# Mutating a nanobody against a Bacillaceae helix-turn-helix regulator

The target, a helix-turn-helix transcriptional regulator from Bacillaceae: MSNKGMDRINTAIGDFGGLLRDYRLEHHLSLQDLSEIVGYSPSYIWRIEKNKRFPELETRMKILISLWSMEDIYMYLQEIVSKESNAG

The starting nanobody, numbered sequentially along its chain: QVQLQESGGGLVQPGGSLRLSCAASGFTDIILIMRWYRQAPGEEREFVAFIIVFSGTTNYADSVKGRFTISRDNGKNTLYLQMNSLKPEDTAVYFCVAKIIGLRDSWGQGTQVTVSS

Predicted complex (target, then binder):
Amino acid sequence: MSNKGMDRINTAIGDFGGLLRDYRLEHHLSLQDLSEIVGYSPSYIWRIEKNKRFPELETRMKILISLWSMEDIYMYLQEIVSKESNAG
Amino acid sequence: QVQLQESGGGLVQPGGSLRLSCAASGFTDIILIMRWYRQAPGEEREFVAFIIVFSGTTNYADSVKGRFTISRDNGKNTLYLQMNSLKPEDTAVYFCVAKIIGLRDSWGQGTQVTVSS
């Protein structure tokens, strides 16, 4: 697995709004376009991107399944579990 | 698995037109976005256009707006790129790309477009 893959996963954990904005801009998507892909309103997406809203894990997973492969999502979950174990 | 096969590339004079096709086959239950990218020798891949499958929403790189039209055949999982008013700077290998829910993006092998007198 490349360092870019782990960088994306670490960003998703530490700054999900930043990950979402970076994905949207990299793929030339407006807020409306991303809304049509992930099924959340443009204003909700905007609030996430600006770090005015912090979605729970379930919502993050629903968004990510439209953007990432299941392999990347599995690695994301593994890293989240790892960080929670260390926090305990 | 999803396989993508581009066709329709070739040699054309400046000002000419070409229509590229991309046929999707395999397990394609849900395709979310289809895109065209292009790559000229020695350069990075460049976004050309996308279409969001369920809404039909399209977008284009500024360099091709007004000259290129992306579309797709709802019944056949076939993506098209109509390229008009072609310029030498449009010379590139053109790639079809599909995003399917939960999978890595699928890329075709590419089709060469050459705009030269």

However plausible, all structures and binding effects here were computed, not measured.

## Leu32→Ser

The binder's Leu32, in CDR1, rested against the target's Ser66. For the Leu32→Ser mutant, predicted affinity fell relative to the incumbent, which at this point was the starting design. No reliable pose emerged. Serine is small and polar, and probably could not cover the surface that leucine had.

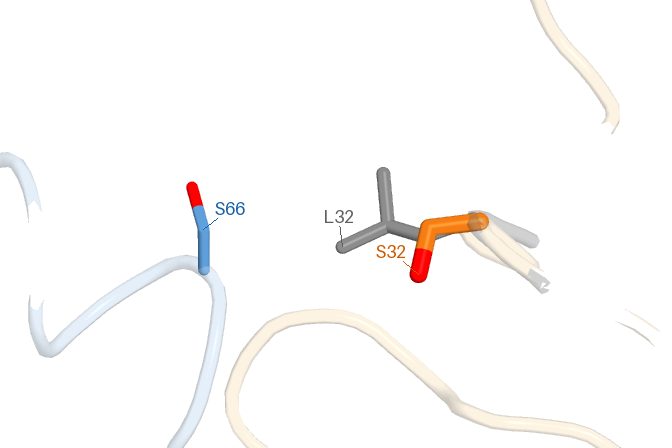
Leu32→Ser beside the target's Ser66, with the old side chain gray, the new one orange and target residues blue. Dashes in these pictures mark polar contacts in a single prediction; the discussion ignores those that don't recur across predictions.

## Ile52→His and Phe54→Lys

In CDR2, Ile52 lay against the target's Asp33 and Ile37, while Phe54 had no lasting contact. The pair made for a worse predicted binder, with an uncertain placement. A polar imidazole may sit poorly beside the target's Ile37, though the lysine could also have been responsible.

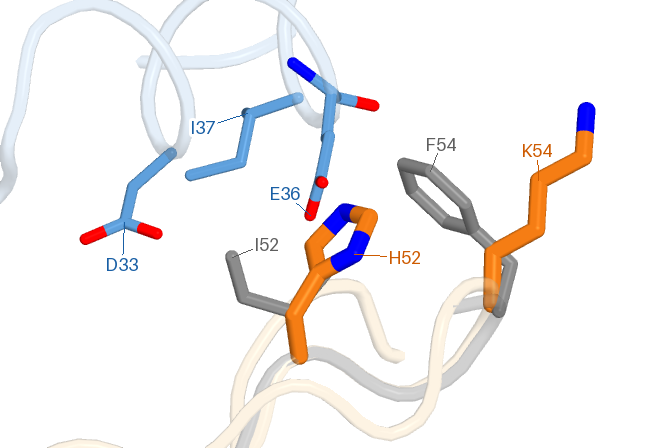
Ile52→His and Phe54→Lys, laid onto the incumbent's pose, near the target's Asp33, Glu36 and Ile37.

## Ser55→Arg and Ile101→Ser

Ser55 in CDR2 hydrogen-bonded to the target's Glu36, and Ile101 in CDR3 leaned on the target's Ile65. These mutations yielded a binder expected to grip less firmly than the incumbent. It had no dependable pose. Losing the hydrophobic contact at 101 could have outweighed any attraction between arginine and glutamate, or the arginine may not have fitted.

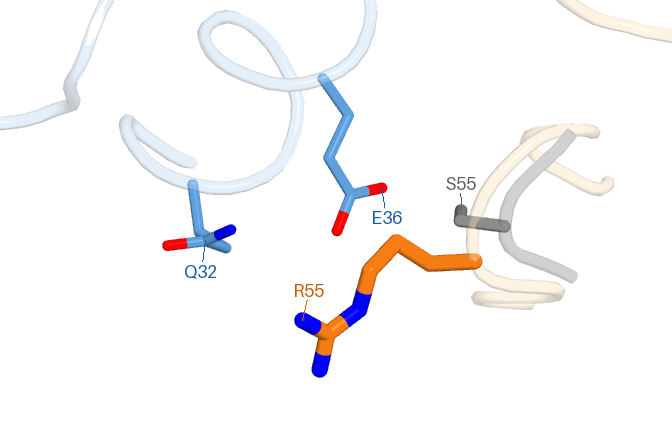
Ser55→Arg with the target's Gln32 and Glu36.

## Phe50→Tyr and Arg104→Lys

Phe50 in CDR2 lay across the target's His28, Leu29 and Asp33, and Arg104 in CDR3 formed salt bridges with the target's Glu71 and Asp72. Computed affinity dropped for this mutant, and its position was unresolved. Even conservative swaps change the chemistry: tyrosine adds a hydroxyl that needs room and a partner, while lysine offers fewer hydrogen bonds than arginine. Either might have mattered.

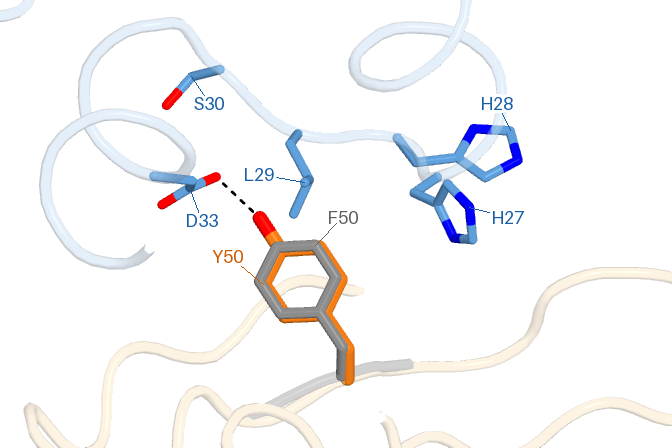
Phe50→Tyr among the target's His27, His28, Leu29, Ser30 and Asp33.

## Leu32→Tyr and Gly102→Asp

Leu32 touched the target's Ser66, while the backbone of Gly102 in CDR3 hydrogen-bonded to the backbones of the target's Ile65 and Met70. Together the mutations gave a poorer binder in the model, with no trustworthy pose. Tyrosine may have been too bulky, or aspartate unwelcome near the target's acidic Glu71 and Asp72.

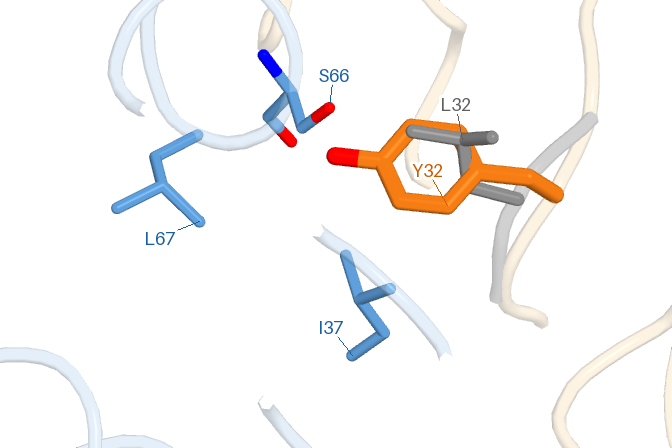
Leu32→Tyr, laid onto the incumbent's pose, with the target's Ile37, Ser66 and Leu67.

## Asp29→Gly and Lys99→Asp

The binder's Asp29, in CDR1, had no persistent contact. Lys99 in CDR3 lay against the target's Leu67 and hydrogen-bonded to the backbone of that residue and Trp68. The mutant was predicted to hold the target less firmly and could not be placed with confidence. Backbone carbonyls at the end of a helix suit a positive hydrogen-bond donor, so the charge reversal was the likelier cause, although it was not tested alone.

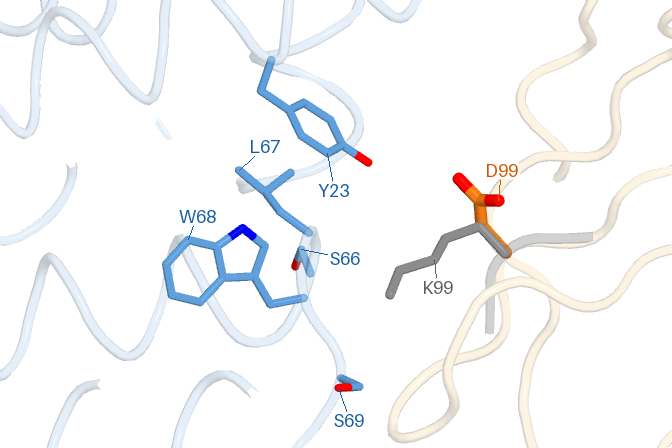
Lys99→Asp, laid onto the incumbent's pose, with the target's Tyr23, Ser66, Leu67, Trp68 and Ser69.

## Ile52→Lys

This time Ile52, which contacted the target's Asp33 and Ile37, was changed alone. Predicted affinity fell, and no convincing pose was found. Nearby acidic residues do not guarantee that a positive charge will help, and this position seemed to need nonpolar packing more.

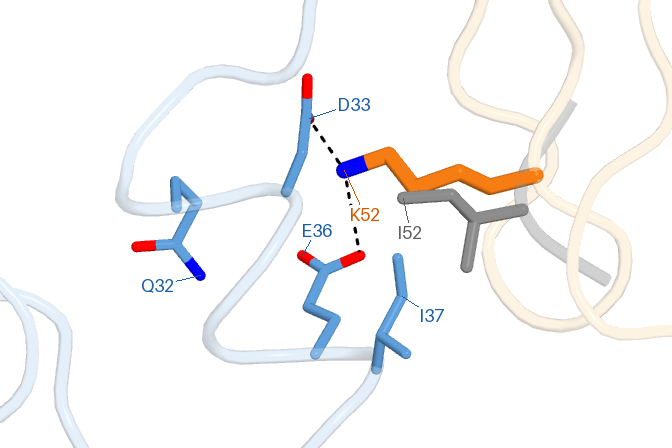
Ile52→Lys with the target's Gln32, Asp33, Glu36 and Ile37.

## Ser55→Asp and Thr57→Ser

Both CDR2 residues hydrogen-bonded to the target's Glu36. Replacing them made for a worse computed binder, whose pose was doubtful. Aspartate would be expected to repel the glutamate, though the loss of threonine's methyl group may have contributed. The starting design remained the incumbent.

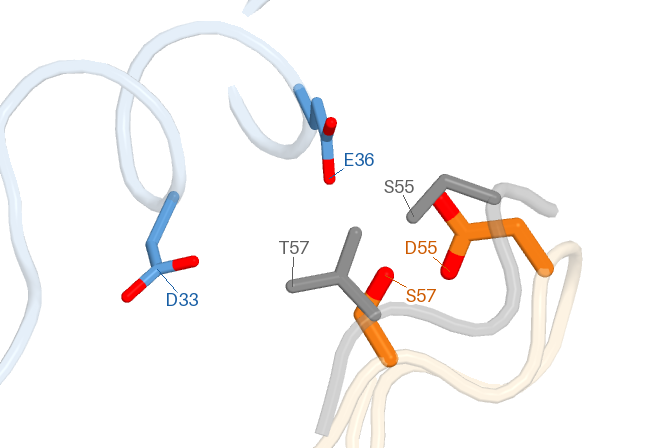
Ser55→Asp and Thr57→Ser beside the target's Asp33 and Glu36.

## Thr57→Arg

Here only Thr57, with its hydrogen bond to the target's Glu36, was replaced. The result was predicted to grip the target far more firmly, and it became the incumbent. Arg57 lay along the target's Gln32 and Glu36 and formed a salt bridge with its Asp33. The long side chain probably paid off twice, packing against the helix while delivering a positive charge to an acidic patch.

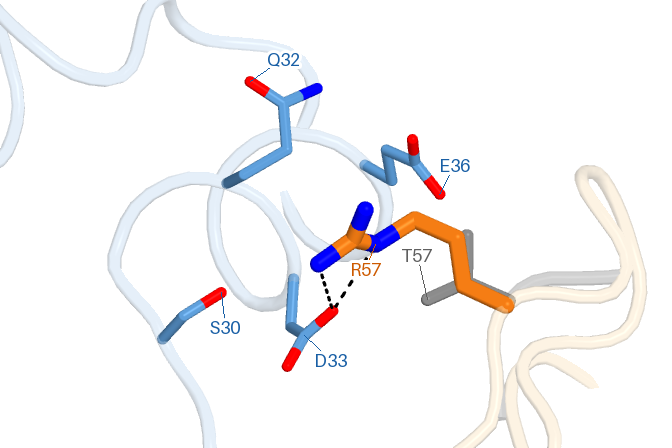
Thr57→Arg with the target's Ser30, Gln32, Asp33 and Glu36.

## Leu32→Phe and Arg57→Lys

Leu32 sat against the target's Ser66, and Arg57 contacted the target's Gln32, Asp33 and Glu36. For this mutant, modelled affinity fell sharply, and there was no longer a credible pose. Lysine keeps the charge but lacks arginine's flat guanidinium group, which may have been needed here. However, every mutant replacing Leu32 had fared worse, so phenylalanine was also a suspect.

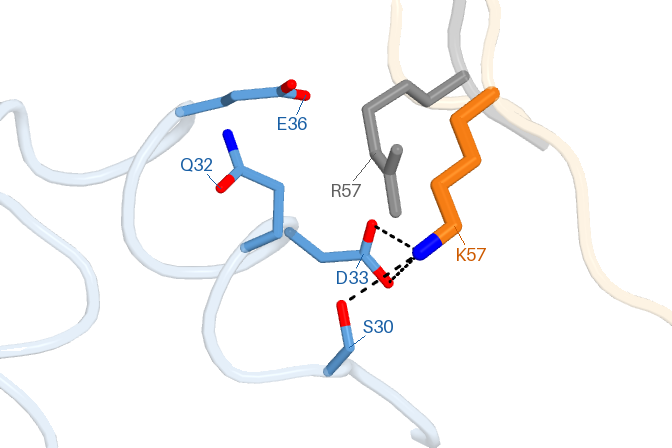
Arg57→Lys with the target's Ser30, Gln32, Asp33 and Glu36.

## Ile101→Leu

Ile101 made a hydrophobic contact with the target's Ile65. Leucine made for an essentially unchanged binder in the predictions and was not kept. It met the same target residue, suggesting that the exact branching of the side chain mattered little.

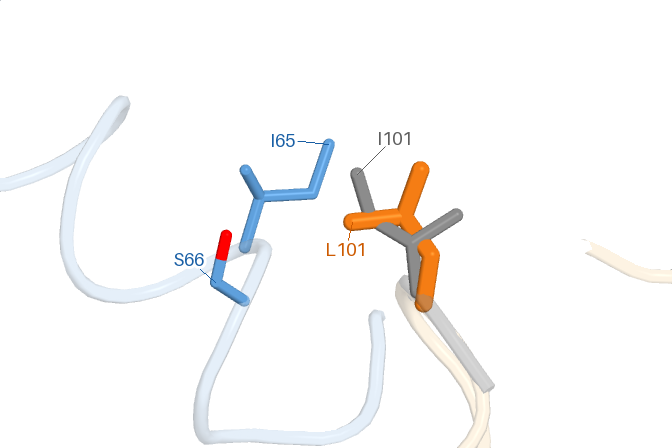
Ile101→Leu beside the target's Ile65 and Ser66.

## Ile52→Leu and Gly102→Leu

In the incumbent, Ile52 touched the target's Asp33, and Gly102 made backbone hydrogen bonds to the target's Ile65 and Met70. The double mutant was expected to grip about as firmly, so neither mutation was carried forward. Leu52 reached the target's Asp33, Glu36 and Ile37. Leu102 kept the bond to Met70 but met Ile65 through packing instead. Both leucines seemed tolerated, yet the added contact brought no clear gain.

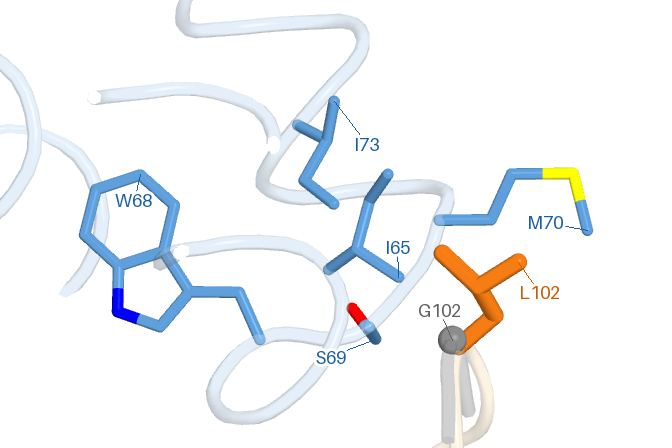
Gly102→Leu among the target's Ile65, Trp68, Ser69, Met70 and Ile73.

## Ile33→Val and Phe54→Gly

The binder's Ile33, in CDR1, only grazed the target's Leu29 and Ile37, and Phe54 had no stable contact. Predicted affinity rose, and this mutant became the incumbent. Val33 settled against the target's Ile37, while Gly54 still made no consistent contact. The smaller valine may have seated better, or glycine may have eased the CDR2 turn; the two effects could not be separated.

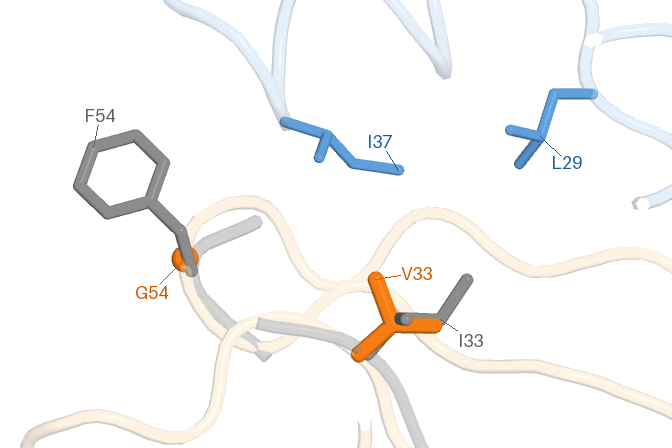
Ile33→Val and Phe54→Gly, with the target's Leu29 and Ile37.

## Ser55→Pro and Ile101→Phe

Ser55 now just brushed the target's Glu36, and Ile101 still leaned on the target's Ile65. The pair made for a much worse predicted binder. Pro55 pressed against Glu36, and Phe101 touched the target's Ser66 as well as Ile65, so lost contacts did not explain the drop. Proline may have strained the loop, or the rigid aromatic ring may have fitted awkwardly.

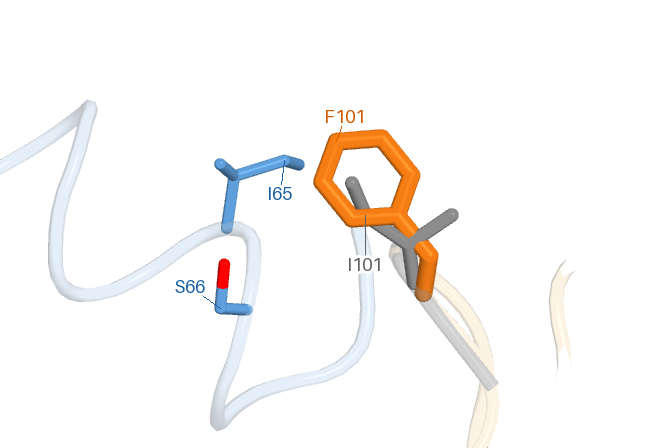
Ile101→Phe beside the target's Ile65 and Ser66.

## Lys99→Leu and Gly102→Leu

Lys99 lay against the target's Leu67 and hydrogen-bonded to its backbone, while Gly102 paired with the backbones of the target's Ile65 and Met70. This mutant was computed to grip less firmly than the incumbent. Leu102 kept both backbone bonds and added packing on Ile65, but Leu99 only skimmed the target's Tyr23, Ile37, Ser66 and Leu67. Since Leu102 had seemed tolerated earlier, losing lysine's hydrogen bond was the more probable cause.

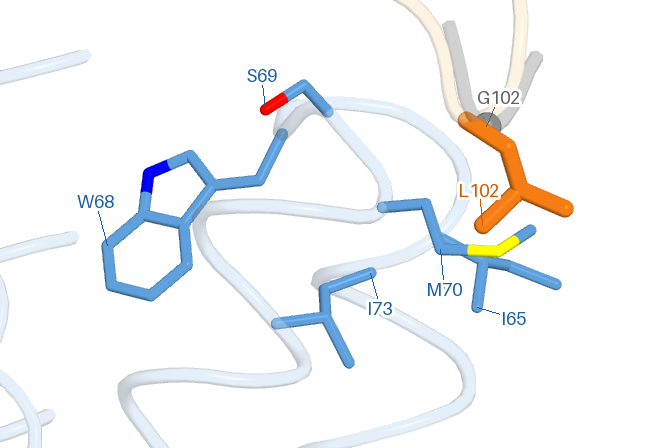
Gly102→Leu with the target's Ile65, Trp68, Ser69, Met70 and Ile73.

## Ile100→Ala and Ile101→Met

In CDR3, Ile100 had no regular contact, and Ile101 rested on the target's Ile65. Expected affinity rose for this mutant, making it the incumbent. Met101 stayed on Ile65, and Ala100 still had no steady partner. Nearby, the binder's Lys99 moved its hydrogen bond from the backbone of the target's Leu67 to that of Trp68, and also packed against Trp68. A smaller residue at 100, a more flexible one at 101, or both may have let the loop settle better.

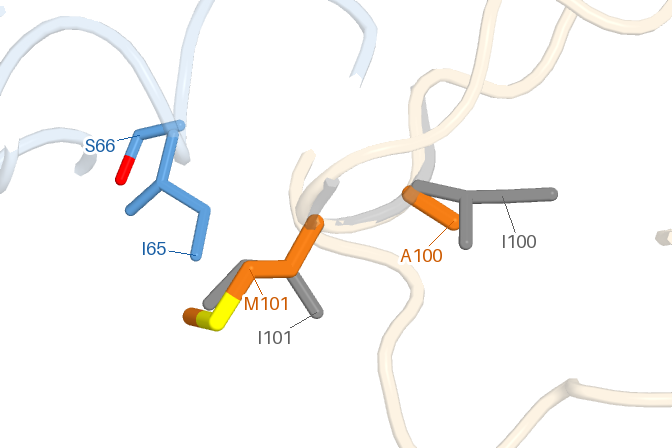
Ile100→Ala and Ile101→Met, with the target's Ile65 and Ser66.

## What this target wants from a binder

The best design carried Ile33→Val, Phe54→Gly, Thr57→Arg, Ile100→Ala and Ile101→Met. It had a confidently modelled interface and was predicted to bind far better than the start.

Its sequence: QVQLQESGGGLVQPGGSLRLSCAASGFTDIILVMRWYRQAPGEEREFVAFIIVGSGRTNYADSVKGRFTISRDNGKNTLYLQMNSLKPEDTAVYFCVAKAMGLRDSWGQGTQVTVSS

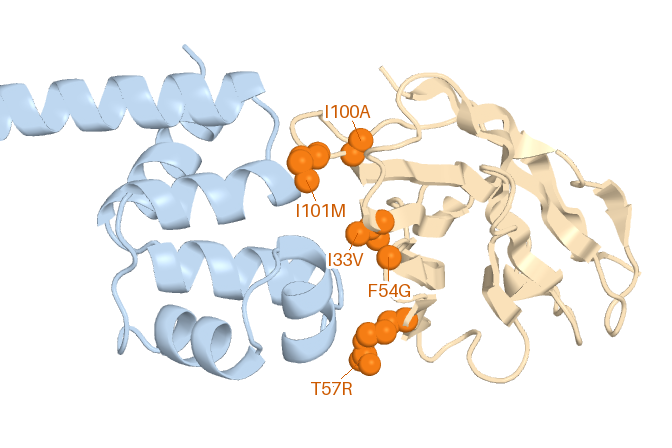
The final complex, with the target pale blue, the binder pale orange and the side chains that differ from the start as orange spheres.

Along the target's Gln32 to Ile37 stretch, the predictions favor arginine at binder position 57, paired with the target's Asp33. This was the only gain traced to a single mutation. Beside it they favor aliphatic side chains, Ile or Leu at 52 and Val at 33, against the target's Ile37. The binder's Phe47, Phe50 and Asn59 met the target's His28, and its Arg35 met His27, although none was tested alone.

Along the target's Ile65 to Met70 stretch, the predictions favor Leu32 against Ser66, Lys99 bonding to the target's backbone, and a nonaromatic hydrophobic residue at 101 against Ile65. Position 102 should preserve backbone pairing, as glycine did. The small residues at 54 and 100 arrived in improved pairs, so their own value is uncertain. The binder's Arg104 salt bridges were absent from the final interface.

On single-mutant evidence, the predictions argue against serine at 32 and lysine at 52. More tentatively, from paired mutations, they disfavor aspartate at 55, 99 or 102, aromatics at 32 or 101, proline at 55, and giving up either Arg57 or Lys99. Throughout, they favor a side chain matched to its immediate neighbors over one that merely touches more of the target.